Scientist: The target is a YciI family protein from Nevskia, and the binder is a nanobody, numbered sequentially rather than by an antibody scheme.

Target: MKHFLVESTYLVPLATLETVRGAHRVYLQAGIDQGMVLCAGPQASGVGGVILVRGDSQETIEAFFASDPYVREGFARYRYVEFKPVLHAPLLADWTGAA

Starting nanobody: QVQLVESGGGPVEAGGSLRLSCAASGRTSSIEFMAWFRQAPGKEREFLSVLAWKYGPASIADSVKGRFTMSRDPAKITVYLQMNGLKPEDTAVYYCAASSDRNFLHLRDPEQYDDWGQGTQVTVSS

Where is the site?

Colleague: On a helical surface, where target Gly22, Ala23, Val26, Tyr27 and Pro69 form a largely nonpolar patch among charged residues. All structures and binding outcomes here are computed predictions, not experimental measurements.

Scientist: Binder Ala52, in CDR2, rests against target Ala23. What's the verdict on A52L?

Colleague: Very unfavourable, with much weaker predicted binding. No reliable binding arrangement emerges, perhaps because leucine needs too much room.

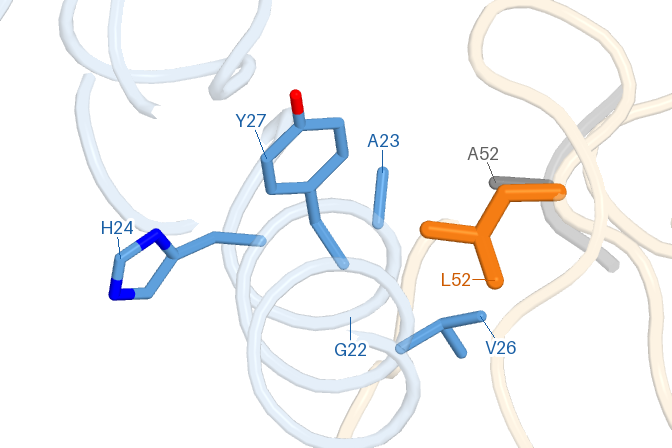
A52L, old side chain gray and new orange, with target Gly22, Ala23, Val26 and Tyr27 in blue. Here and below, any dashes link polar atoms that lie close in one sampled model; the discussion ignores those that don't recur across predictions.

Scientist: Binder Lys54 has a backbone hydrogen bond to target Arg72, while Asn103 in CDR3 has no steady partner. Would K54Q/N103H hold more firmly?

Colleague: No, about as firmly as before, by prediction. Gln54 keeps that bond, which presumably needs no particular side chain. His103 only grazes target Glu18 and Thr19, and binder Lys65 gains a salt bridge to target Asp33. Neither substitution is kept.

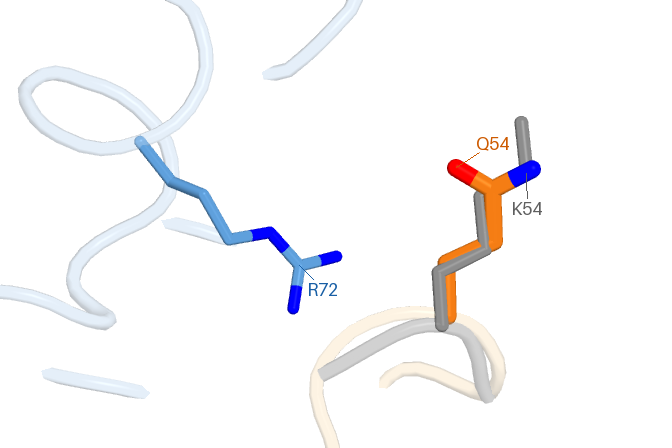
K54Q beside target Arg72.

Scientist: Pro57 in CDR2 touches target Tyr27. Does the P57F variant hold on as well as before?

Colleague: Yes, and it's predicted to hold far better, so it becomes the baseline. Phe57 spans target Ala23, Val26, Tyr27 and Pro69, probably burying nonpolar surface that proline leaves open. Binder Val50 now meets target Val26, while binder Arg102 and Asn103 hydrogen-bond to target Gly22 and Arg21, respectively.

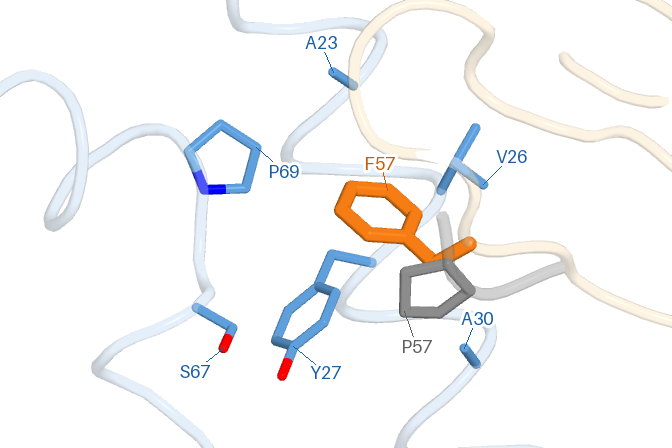
P57F with target Ala23, Val26, Tyr27 and Pro69.

Scientist: Binder Ala52 now contacts target Ala23 and Val26, and Arg108 in CDR3 brushes target Gln29. Is A52I/R108Q a gain or a loss?

Colleague: A large predicted loss, with no dependable placement. Crowding at 52 would match the leucine result, though Gln108 may contribute.

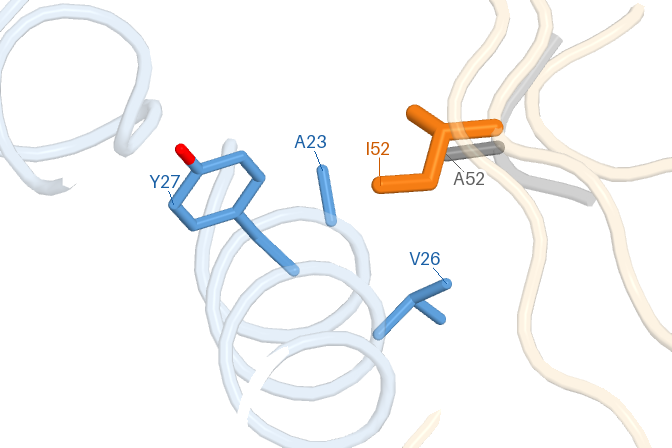
A52I with target Ala23, Val26 and Tyr27.

Scientist: Ser59 in CDR2 lies against target Gln29 and hydrogen-bonds to Asp33. Would S59G be worth keeping?

Colleague: No, predicted binding declines sharply, and the complex becomes uncertain. Glycine removes the bonding hydroxyl and may also loosen the backbone.

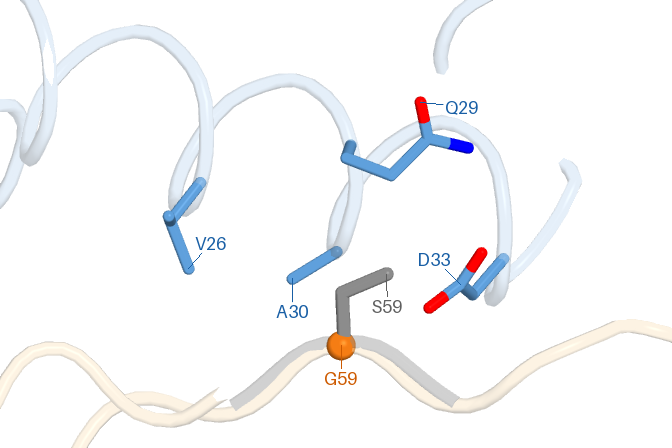
S59G near target Gln29 and Asp33.

Scientist: In CDR3, Arg102 touches target Thr19 and bonds backbone to backbone with Gly22, while binder Leu107 contacts target Val26. What's the verdict on R102D/L107T?

Colleague: Unfavourable, with weaker modelled binding. Asp102 only skims target Glu18 and Gly22, and Thr107 has no steady contact. Binder Phe104 gains target Arg25 and Gln29, but binder Phe33, Val50 and Lys54 lose contacts with target Ala23, Val26 and Glu73, respectively. Poorer nonpolar coverage may be responsible, though neither substitution can be singled out.

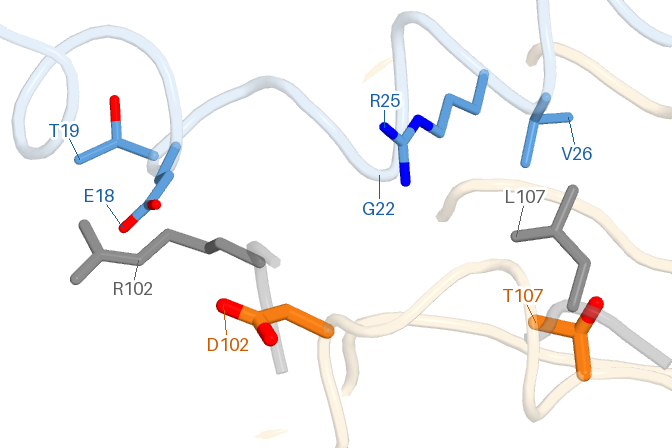
R102D/L107T with target Glu18, Thr19, Gly22 and Val26.

Scientist: Binder Asn103 hydrogen-bonds to target Arg21. With N103Y, would the grip be firmer?

Colleague: No, the expected grip is about the same, and the baseline stays. Tyr103 leans on target Glu18, possibly offsetting the loss of both that bond and binder Arg102's bond to target Gly22.

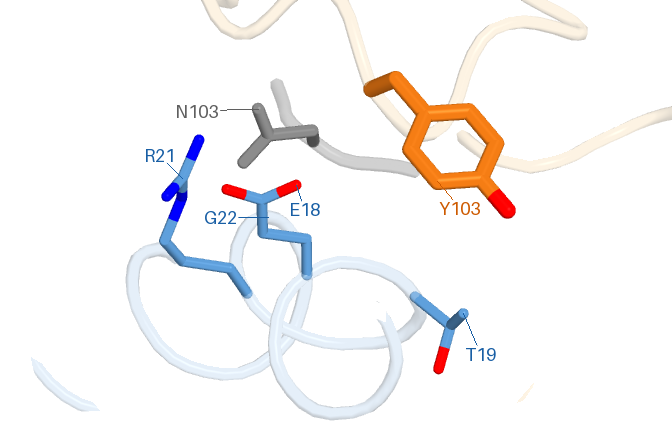
N103Y near target Glu18 and Arg21.

Scientist: Tyr55 in CDR2 sits against target Ala23, Pro69 and Arg72 and hydrogen-bonds to Glu73. Does Y55R/N103H, which also replaces target Arg21's partner, hold on as well?

Colleague: No, far less well in the prediction, with no trustworthy arrangement. Arginine might be repelled by target Arg72, but His103 could share the blame.

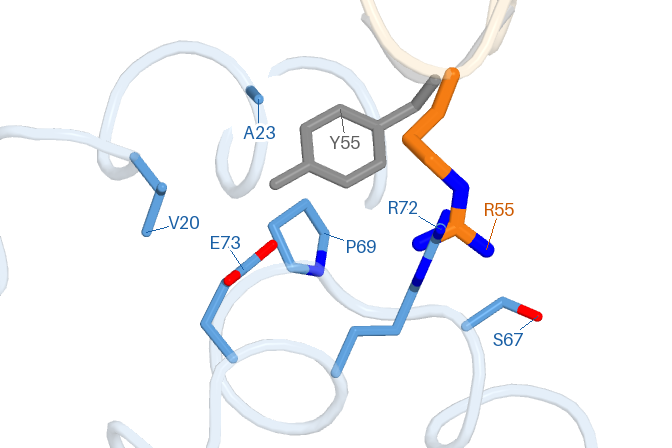
Y55R with target Ala23, Pro69, Arg72 and Glu73.

Scientist: Phe33 in CDR1 covers target Gly22, Ala23 and Val26. Is F33L a gain or a loss?

Colleague: Seemingly a loss, as computed. Leu33 only grazes target Gly22 and Val26. A flat ring probably fits better over the small residues of this helix.

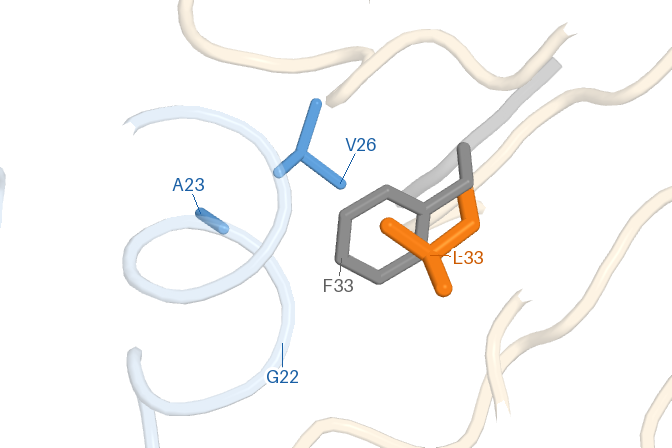
F33L with target Gly22, Ala23 and Val26.

Scientist: F33S/R108K replaces that same ring and the binder arginine brushing target Gln29. Would it be worth adopting?

Colleague: No, predicted binding declines. Neither new residue keeps a steady contact. Losing the ring is a plausible cause, although this pair doesn't isolate it.

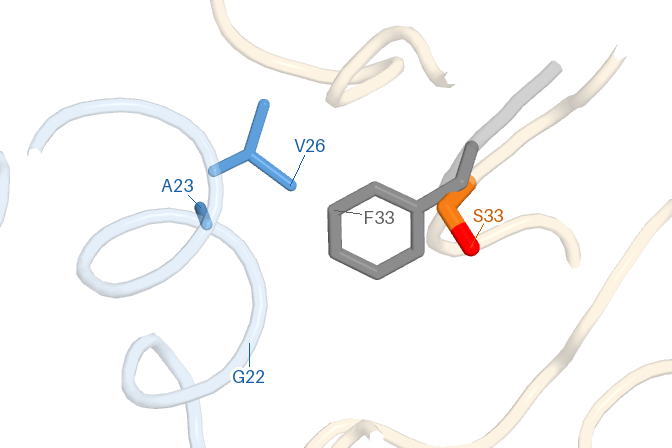
F33S with target Gly22, Ala23 and Val26.

Scientist: What's the verdict on Y55L/R102V, changing the binder's tyrosine at target Pro69 and Glu73 and its arginine at target Thr19 and Gly22?

Colleague: Strongly unfavourable for predicted binding. The nanobody finds no convincing position. Leucine lacks tyrosine's ring and hydroxyl, though Val102 may matter too.

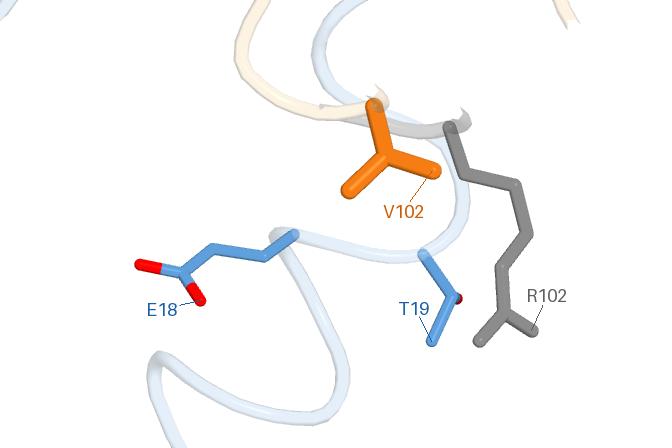
R102V near target Glu18 and Thr19.

Scientist: Would Y55V alone, replacing that partner of target Pro69 and Glu73, hold more firmly?

Colleague: No, much less firmly, as modelled, and without a reliable placement. This isolates Tyr55, whose combination of ring packing and hydrogen bonding is probably what valine, leucine and arginine all miss.

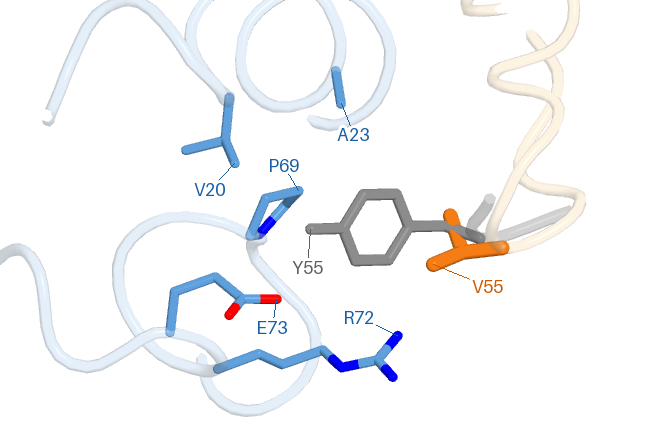
Y55V with target Ala23, Pro69, Arg72 and Glu73.

Scientist: F33Y adds a hydroxyl to the binder's ring over target Gly22, Ala23 and Val26. Does this variant hold on as well?

Colleague: No, it's predicted to hold less well. Tyr33 keeps those contacts and hydrogen-bonds to target Ala23's backbone, but binder Arg102 loses its bond to target Gly22. Accommodating the hydroxyl may cost more than its bond repays.

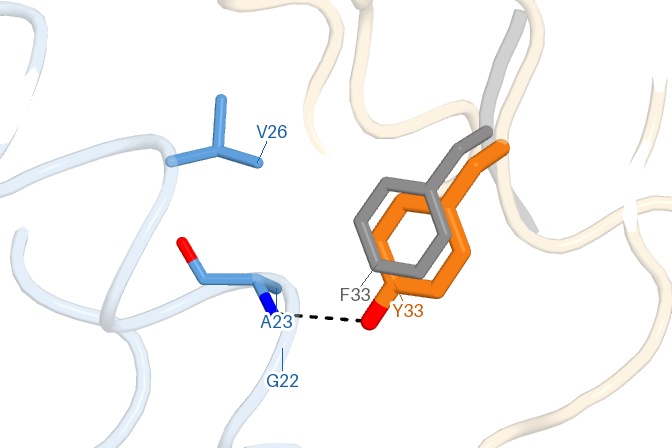
F33Y with target Gly22, Ala23 and Val26.

Scientist: Is S59K, replacing the binder serine that meets target Gln29 and Asp33, a gain or a loss?

Colleague: A large computed loss, with no clear binding arrangement. Lysine could in principle pair with aspartate, but together with the glycine result, this suggests the spot needs a short hydrogen-bonding side chain.

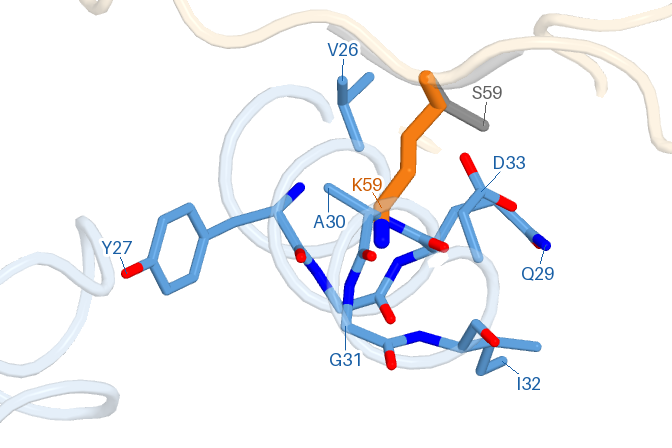
S59K near target Gln29, Ala30 and Asp33.

Scientist: Leu105 in CDR3 only brushes target Arg25 in the baseline. Would L105F be worth keeping?

Colleague: Not especially; predicted binding barely changes, so leucine stays. Phe105 lies against target Arg21 and Arg25, with a backbone hydrogen bond to the latter. The contacts don't explain why nothing is gained.

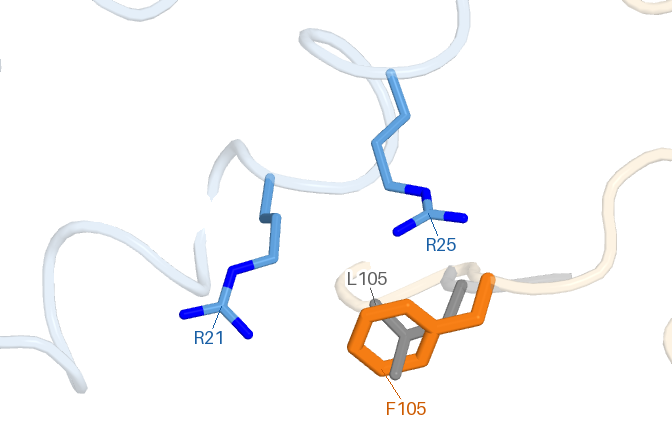
L105F with target Arg21 and Arg25.

Scientist: Val50 in CDR2 touches target Val26. What's the verdict on V50F?

Colleague: Very unfavourable, with far weaker expected binding. No dependable complex emerges; the ring probably overfills the space valine occupies.

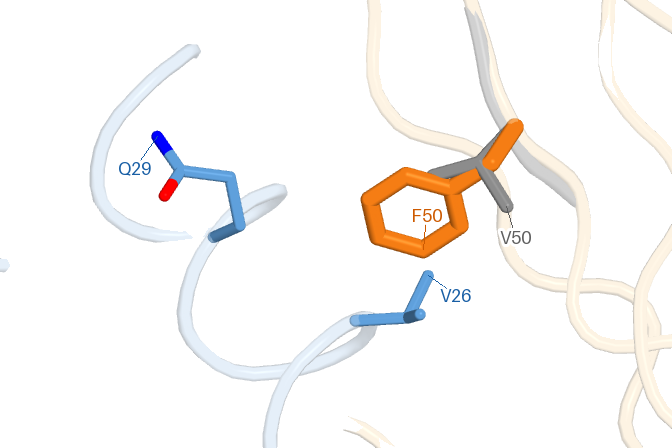
V50F near target Val26 and Gln29.

Scientist: Binder Phe33 and Phe57 both contact target Ala23 and Val26. Would F33Y/F57L hold more firmly?

Colleague: No, far less firmly, by prediction. Leu57 reaches only target Tyr27 and Pro69, while Tyr33 touches target Gly22 and bonds to Ala23's backbone. The contacts that binder Val50, Arg102 and Asn103 gained with P57F disappear. Since F33Y alone costs less, losing Phe57 likely adds to the damage.

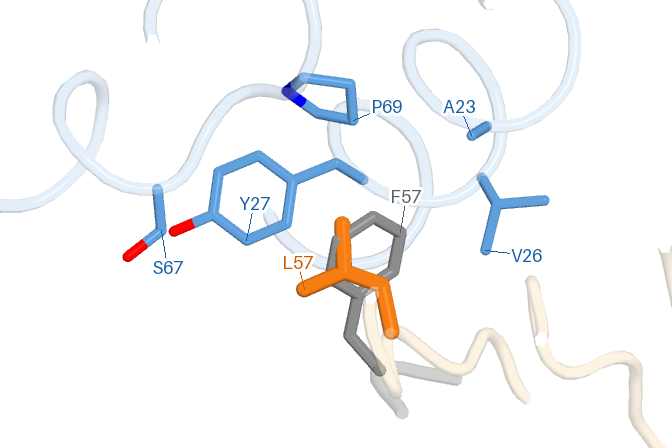
F57L with target Ala23, Val26, Tyr27 and Pro69.

Scientist: Binder Leu107 rests on target Val26. Does the L107F variant hold on as well as before?

Colleague: Yes, and better in the prediction, so it joins P57F in the baseline. Phe107 covers target Val26 and Gln29, and binder Arg108 now hydrogen-bonds to that glutamine. The broader ring seems to extend the packed surface.

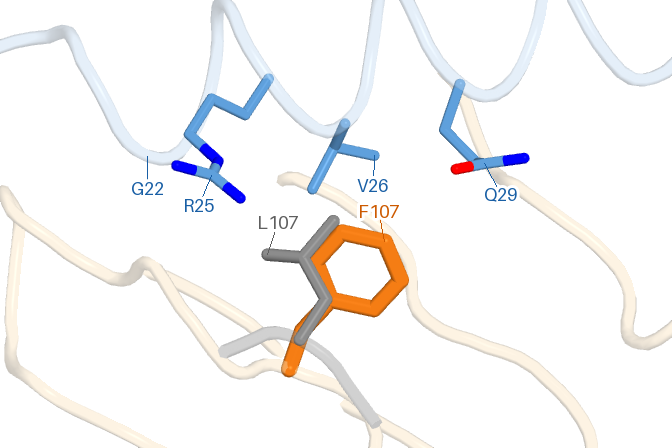
L107F with target Val26 and Gln29.

Scientist: In this baseline, binder Asn103 lies against target Glu18, and binder Phe104 grazes target Gly22. Is N103D/F104L a gain or a loss?

Colleague: A predicted gain, and both substitutions are kept. Asp103 forms salt bridges with target Arg21 and Arg25, and both new residues make backbone hydrogen bonds to Arg25. That pairing probably outweighs repulsion from nearby target Glu18, although neither substitution can take sole credit.

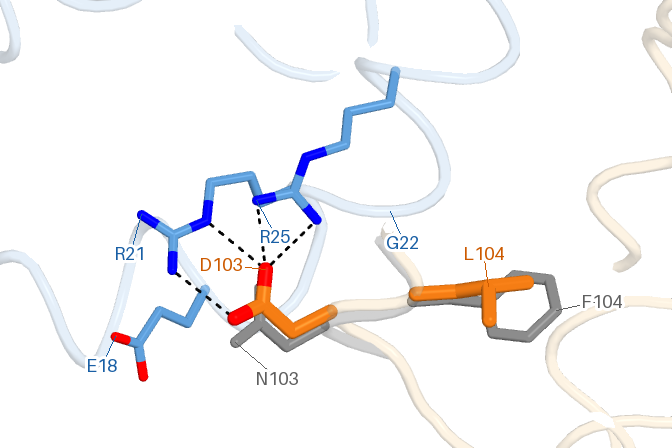
N103D/F104L with target Glu18, Arg21, Gly22 and Arg25.

Scientist: Which design is best overall?

Colleague: The one carrying P57F/N103D/F104L/L107F, predicted to bind far better than the start, with a confidently modelled interface.

Final nanobody: QVQLVESGGGPVEAGGSLRLSCAASGRTSSIEFMAWFRQAPGKEREFLSVLAWKYGFASIADSVKGRFTMSRDPAKITVYLQMNGLKPEDTAVYYCAASSDRDLLHFRDPEQYDDWGQGTQVTVSS

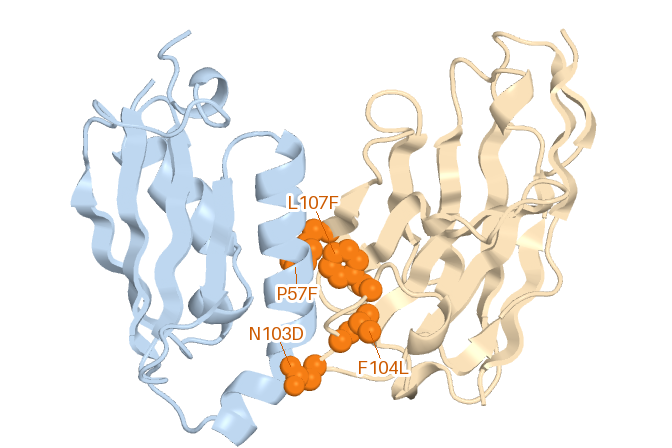
The final complex, target pale blue and binder pale orange, with substituted side chains as orange spheres.

Scientist: So what does this target want from a binder?

Colleague: The predictions favour aromatic coverage around target Ala23 and Val26, supplied by binder Phe33, Phe57 and Phe107, with compact Val50 and Ala52 alongside. They favour binder Tyr55 for reaching target Pro69 and Glu73, and the binder's short Ser59 for bonding to target Asp33. In CDR3, they favour acidic Asp103 together with Leu104, facing target Arg21 and Arg25.

They argue against extra bulk at binder positions 50 and 52, replacing Tyr55 or Ser59, removing the rings at 33 or 57, and adding a hydroxyl at 33. Extra contacts alone, as with L105F, need not improve predicted binding.